Client: Which surface of the target does the binder cover?

Consultant: A mostly helical patch on an LTXXQ motif family protein from Aquaspirillaceae. The binder, a nanobody, covers one helix and the end of another. Structures and binding effects here are all predictions, not laboratory measurements.

Client: Here is the target: MHGRMMGHMHAAMDPAKVDARLDKLKSALKLSNGQQAGWQRYADFVREQAKQHREQFDKMREQTPPTRAPERMERMSEHMQLRMKSMEAMKDETRRFYDTLTDTQKTAFDQAMPQPRHGKR

And the starting nanobody, numbered sequentially rather than by an antibody scheme: QVQLQESGGGLVQAGGSLRLSCAASGTIFRNKDRGWYRQAPGKEREFVATITYDGRAFYADSVKGRFTISRDNAKNTVYLQMNSLKPEDTAVYYCAVLYYTEGGSVYWGQGTQVTVSS

Modelled complex:
């Protein structure tokens, strides 16, 4: 694994790939007219979070790595804290949009999201 | 009871501008997202723009860069500045209050006609 493959998560935040994932989700949800405003807010938030994550990742990669192990761990901890703050914001915006969905649409949303374990049950 | 009154519609040449207003009467809507939808003849009503209670704006792709939504919470009023108008922008424009309930409940105004001639 070399430095360009460290960008694997970075490539997943690529605008075209983010847009493709959003288009697939939107197609699966079959939203009503009244749900379109909530969708646009959600989708734009997802795009903005991906852009910010990409920019933060690029900034971290541009910095000279600390030579001492404790300093490298401190920098990684700071990165993880930024990611946690981003996940909290994503959780809140996701819940806001999700609550506008019908039961059928919620099922489609859940199926479109990554699951932590496959095949159980 | 909430009432929404749109104004500012009319006839305009392509490339021109219009500013729509939507005054709300009744209970203060400072904590509600507001928006604009439009409906062309024979088509479904479509989303145009929304603005959150704290001022963040979101737009349909077809109007990004041309339209600007804003709000004045003291007046319970939202605005839609429409620039670089095109004939395809011709529609009845509806002010909306967004409640984010299941199924996407929206409280609509009566609408104002915008006609863009070539």
């Amino acid at each position: 694994m070399h430095g360009r493959m460290m960008g694997h998560m970075h490539a997943a935040m690529d605008p075209a790939k983010v847009d493709a994932r959003l288009d697939k989700l939107k197609s699966a949800l079959k939203l009503s007219n009244g749900q379109q405003a909530g969708w646009q807010r959600y989708a734009d938030f997802v795009r903005e979070q991906a852009k910010q994550h990409r920019e933060q990742f690029d900034k971290m990669r541009e910095q000279t790595p600390p030579t001492r192990a404790p300093e490298r761990m401190e920098r990684m901890s700071e990165h993880m804290q930024l990611r946690m703050k981003s996940m909290e914001a994503m959780k809140d915006e996701t819940r806001r949009f999700y609550d506008t969905l019908t039961d059928t649409q919620k099922t489609a949303f859940d199926q479109a999201m990554p699951q932590p374990r496959h095949g159980k049950r | 009871q909430v009432q929404l009154q749109e104004s500012g519609g009319g006839l305009v040449q392509a490339g021109g501008s219009l500013r729509l207003s939507c005054a709300a009467s009744g209970t203060i809507f400072r904590n509600k997202d507001r928006g604009w939808y439009r409906q062309a003849p024979g088509k479904e009503r479509e989303f145009v723009a929304t603005i959150t209670y704290d001022g963040r704006a979101f737009y349909a792709d077809s109007v990004k860069g041309r339209f600007t939504i804003s709000r004045d919470n003291a007046k319970n009023t939202v605005y839609l500045q429409m620039n670089s108008l095109k004939p395809e922008d011709t529609a009845v424009y509806y002010c909306a209050v967004l409640y984010y309930t299941e199924g996407g409940s929206v409280y609509w105004g009566q609408g104002t006609q915008v006609t863009v001639s070539s």

How does a candidate with R56S, T101I and E102P fare?

Consultant: It is strongly disfavored by the calculation against the starting design, our first reference. Binder Arg56 in CDR2 lies near target Arg41; in CDR3, Thr101 grazes target Asp99 and Thr100, and Glu102 rests on target Thr102. No reliable complex emerges, and no single mutation can be blamed.

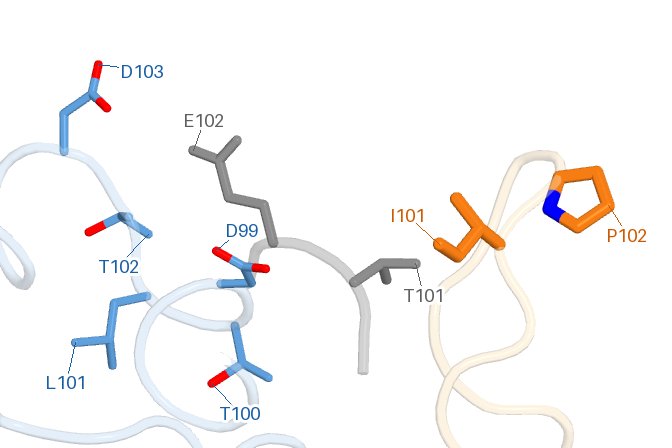
E102P and T101I near target Asp99 to Asp103, with old side chains gray, new ones orange and target residues blue. Each close-up shows one of several predicted models, with close polar atoms joined by dashes; the text counts only contacts that most of the models share.

Client: What about G104R?

Consultant: The calculation strongly disfavors it. Binder Gly104 skims target Gly34, Gln35 and Thr100, and with arginine the placement becomes uncertain. There may be no room for a long side chain.

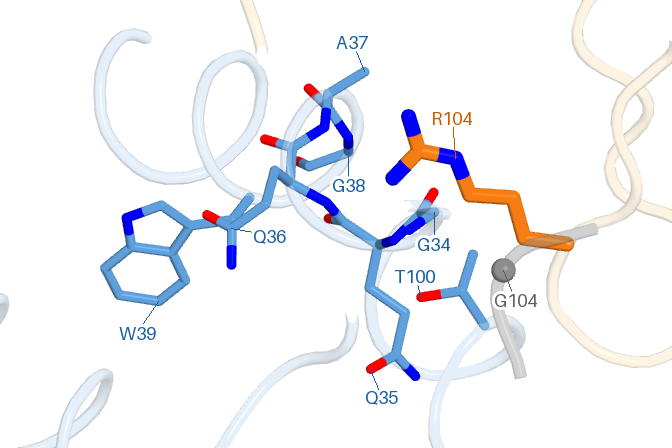
G104R beside target Gly34, Gln35 and Thr100.

Client: And Y59F, in CDR2?

Consultant: The calculation is essentially indifferent, so the reference stays. Binder Tyr59 hydrogen-bonds to target Gln40 through its backbone, while phenylalanine only brushes that residue. The hydroxyl seems dispensable.

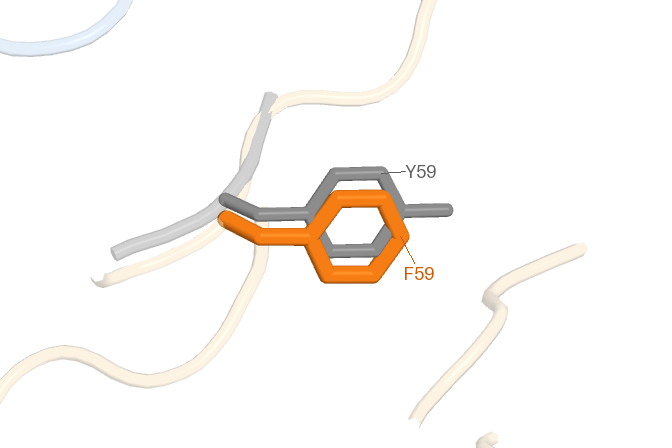
Y59F, with no target residue close enough to draw.

Client: What does G103H do?

Consultant: It is heavily disfavored. The backbone of binder Gly103 hydrogen-bonds to target Ser32 and to the backbone of target Thr100. Histidine yields no dependable pose, perhaps because its bulk prevents that close approach.

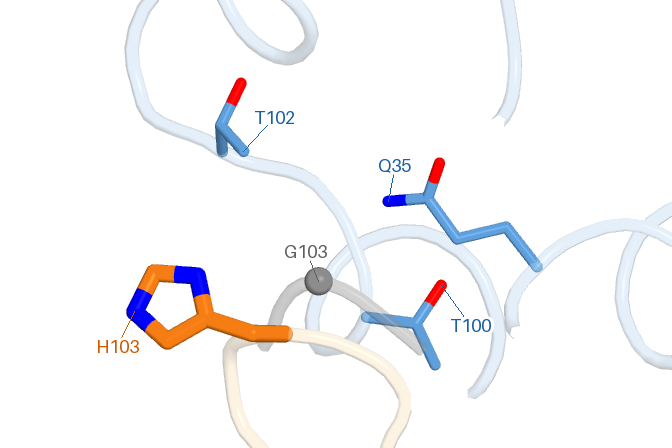
G103H near target Gln35, Thr100 and Thr102.

Client: Suppose we combine Y59I, T101I and E102P?

Consultant: This candidate is favored and becomes the reference. Binder Ile59 keeps the backbone bond to target Gln40, and framework Asp61 gains a hydrogen bond to the same residue. Binder Ile101 grazes target Thr100, while Pro102 lightly touches target Asp99 through Thr102 and removes a negative charge near target Asp103. The first candidate shares both CDR3 mutations, so its result probably reflects losing Arg56, lacking Ile59, or both.

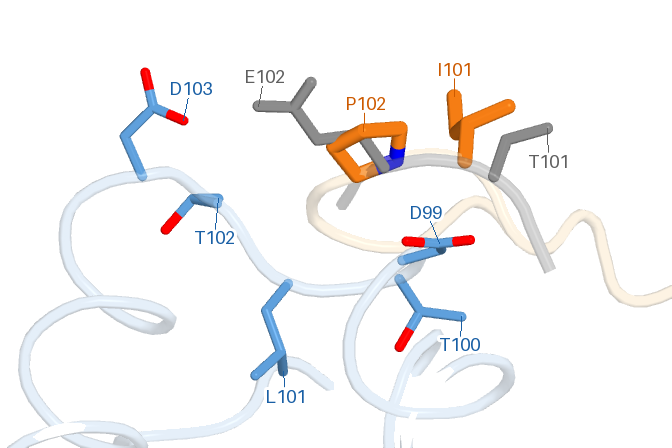
E102P and T101I alongside target Asp99 to Asp103.

Client: What if P102E restores the glutamate?

Consultant: The calculation disfavors that, which isolates a benefit from proline. Binder Glu102 again leans on target Thr102, close to target Asp103. Proline plausibly helps by avoiding that repulsion or stiffening the loop.

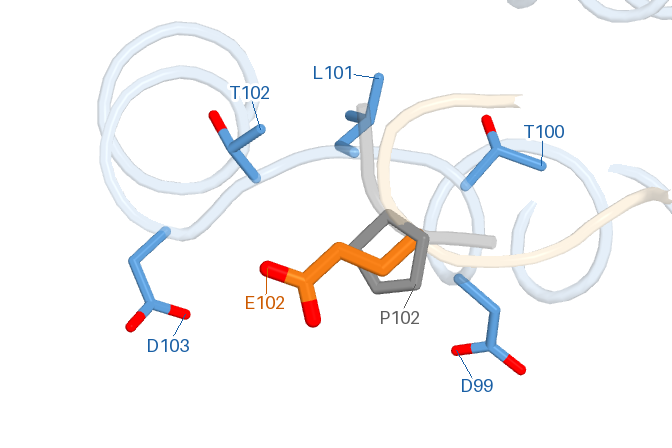
P102E near target Thr102 and Asp103.

Client: How about F58R?

Consultant: It is disfavored by a wide margin. The ring of binder Phe58 lies against target Gln40, Arg41 and Asp44, and arginine gives no convincing complex. It could in principle pair with Asp44, but it presumably sacrifices flat packing and brings positive charge beside Arg41.

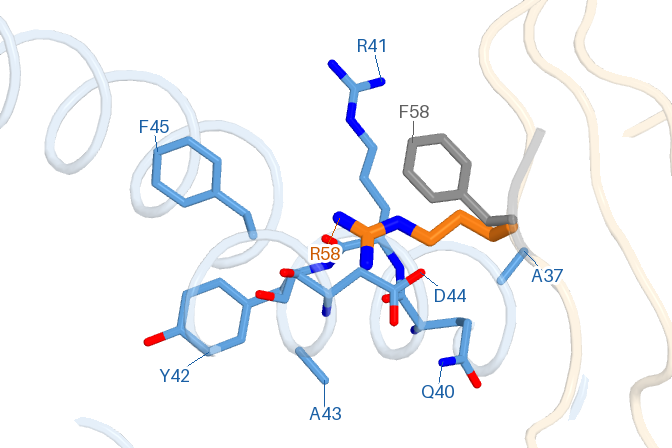
F58R facing target Gln40, Arg41 and Asp44.

Client: And T50I, Y100F and G103T together?

Consultant: The calculation strongly disfavors the trio. In the reference, binder Thr50 in CDR2 sits against target Ala37, and binder Tyr100 against target Thr100. The candidate has no trustworthy placement. Losing Gly103 is a suspect, given the histidine result, but the effects cannot be separated.

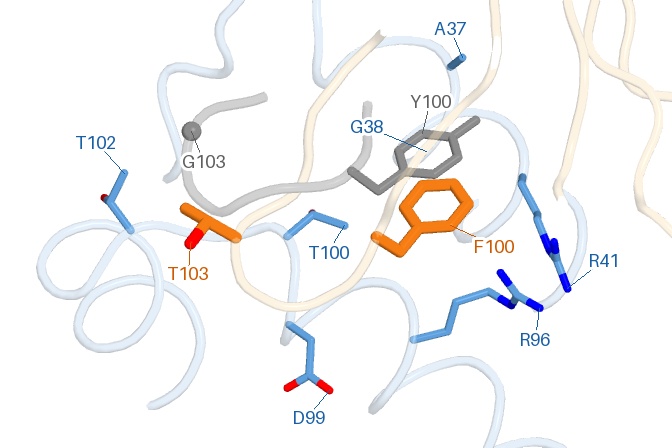
Y100F and G103T near target Ala37, Gly38, Thr100 and Thr102.

Client: What happens with R56Y, Y100S and G103Q?

Consultant: They are disfavored, and the binder adopts a different pose. Its Tyr56 meets target Ala37, Gln40 and Arg41 and hydrogen-bonds to Asp44. Binder Ser100 bonds to target Lys106 and the backbone of Asp99. Binder Gln103 merely brushes target Asp103, without glycine's backbone bonds. New contacts need not make a better predicted interface.

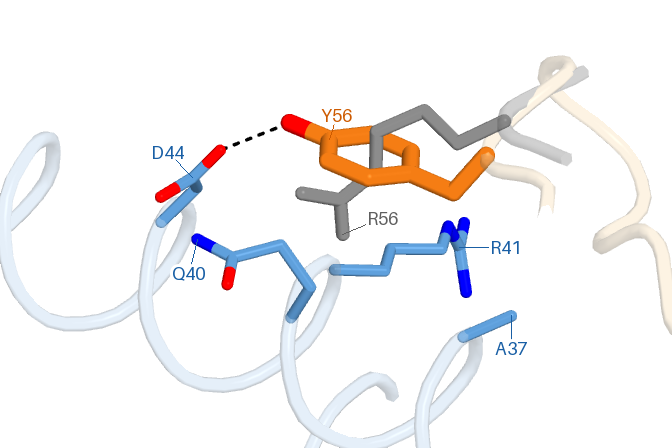
R56Y with target Ala37, Gln40, Arg41 and Asp44.

Client: What of T50R, P102I and V106H?

Consultant: This set is heavily disfavored, with no credible pose. The reference has binder Thr50 against target Ala37, Pro102 by the target's helix end, and Val106 grazing target Asn33 and Gly34. All three replacements are larger, so crowding is possible, though the cause remains unresolved.

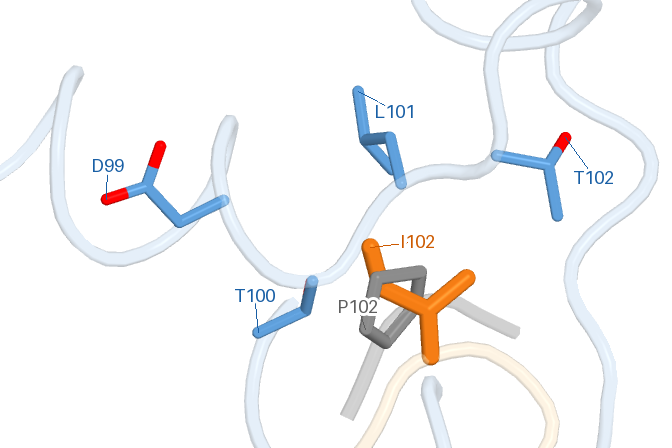
P102I beside target Asp99 to Thr102.

Client: And R56Y alone?

Consultant: Strongly disfavored by the calculation. Binder Arg56 sits near the like-charged target Arg41, so removing it might seem helpful, yet tyrosine leaves no reliable complex. The contacts do not explain this.

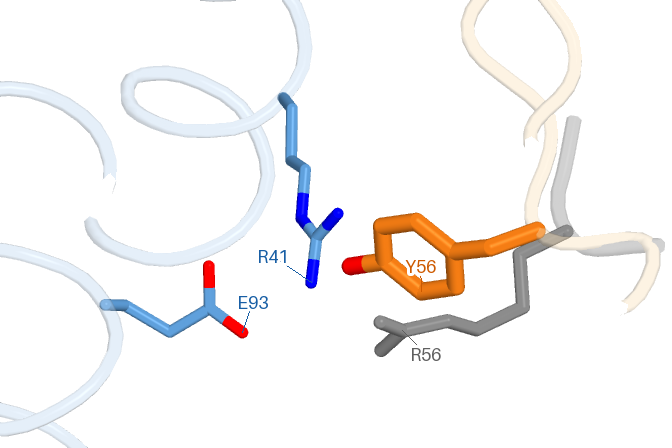
R56Y near target Arg41 and Glu93.

Client: How does Y100L compare?

Consultant: The calculation disfavors it. Binder Tyr100 rests on target Thr100, whereas leucine finds no lasting contact. Its branched shape may fit this spot poorly.

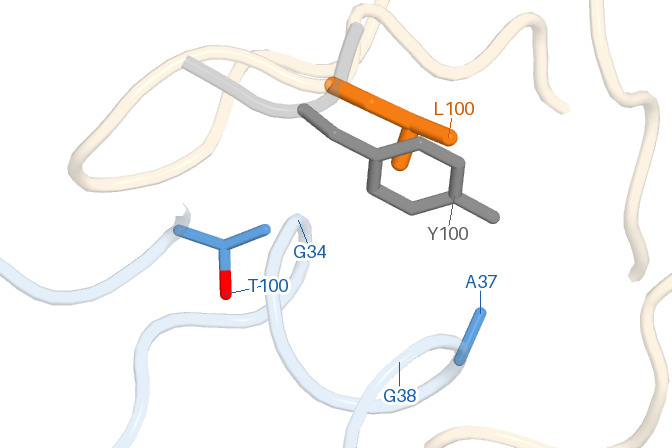
Y100L near target Gly34, Ala37, Gly38 and Thr100.

Client: What about L98I, in CDR3?

Consultant: It is favored, and the reference now carries it. Binder Leu98 only grazes target Ala37, while isoleucine packs against it. Branching nearer the backbone probably brings nonpolar surface closer to that small methyl group.

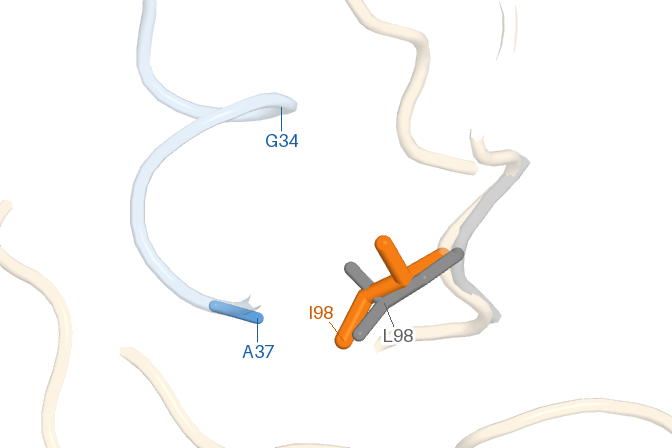
L98I beside target Gly34 and Ala37.

Client: And Y100H?

Consultant: The calculation favors this mutation, which joins the reference. Binder His100 trades tyrosine's packing on target Thr100 for light contact with target Ala37, Gly38 and Thr100. A compact polar ring may suit this spot, although such faint contacts hardly explain the gain.

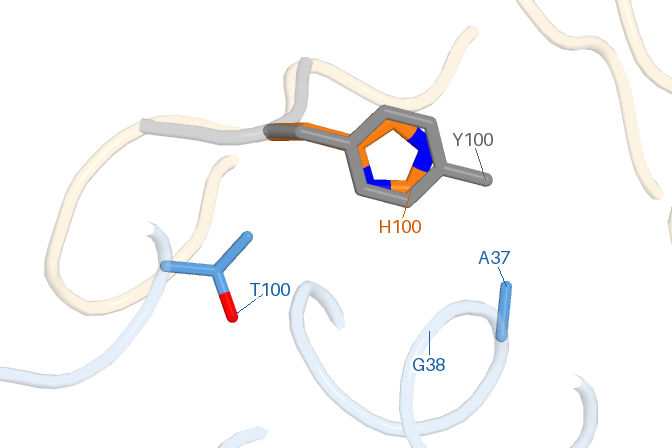
Y100H near target Ala37, Gly38 and Thr100.

Client: What does F58Q give?

Consultant: A strongly disfavored candidate. Binder Phe58 covers target Gln40 and Arg41, and glutamine produces no dependable placement. Since arginine also fares badly, the ring's packing seems to matter more than potential polar bonds.

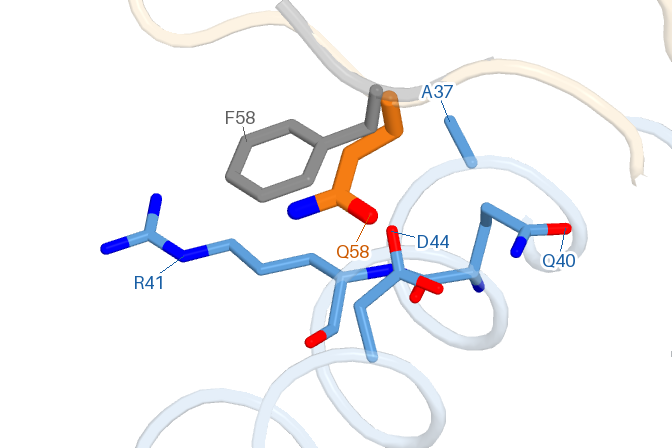
F58Q facing target Gln40, Arg41 and Asp44.

Client: And H100F?

Consultant: It is sharply disfavored by the calculation. Binder Phe100 packs on target Thr100, replacing histidine's lighter, wider contacts, but framework Trp108 loses its contact with target Asn33. Both tyrosine and histidine have a polar group on the ring, so polarity may matter here.

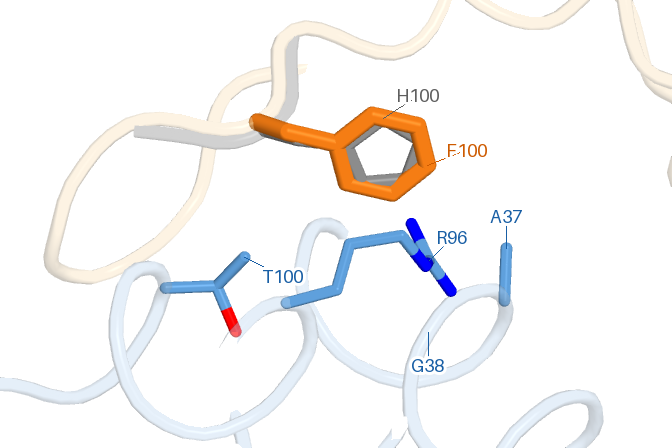
H100F near target Ala37, Gly38, Arg96 and Thr100.

Client: Which design comes out best overall?

Consultant: The one carrying Y59I, L98I, Y100H, T101I and E102P. The calculation strongly favors it over the start and models its interface confidently.

Its sequence is: QVQLQESGGGLVQAGGSLRLSCAASGTIFRNKDRGWYRQAPGKEREFVATITYDGRAFIADSVKGRFTISRDNAKNTVYLQMNSLKPEDTAVYYCAVIYHIPGGSVYWGQGTQVTVSS

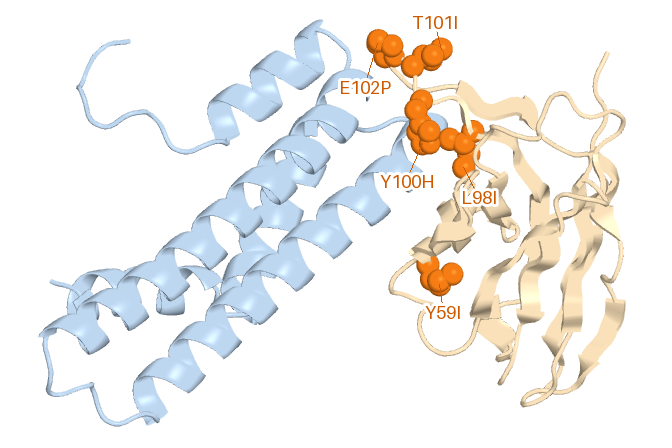
The whole final complex, with the target pale blue, the binder pale orange and side chains that differ from the start as orange spheres.

Client: So what does this target want from a binder?

Consultant: The predictions favor close packing along its helix: binder Tyr37 and Trp108 on target Asn33, Phe47, Thr50 and Ile98 around target Ala37, and the Phe58 ring over target Gln40 and Arg41. Polar contacts complete that face. The backbone of binder Ile59 and the side chain of Asp61 bond to target Gln40, while binder Asp61 and Lys64 form salt bridges with target Arg47 and Asp44, respectively. Of these binder positions, only 58, 59 and 98 are tested singly.

In CDR3, the predictions favor a small polar ring at 100, proline at 102, and glycines at 103 and 104, with Gly103 supplying backbone bonds to target Ser32 and Thr100. They argue against bulk at those glycines, glutamate near target Asp103, leucine or phenylalanine at binder position 100, flexible polar replacements for Phe58, and removing Arg56 just because its charge looks awkward.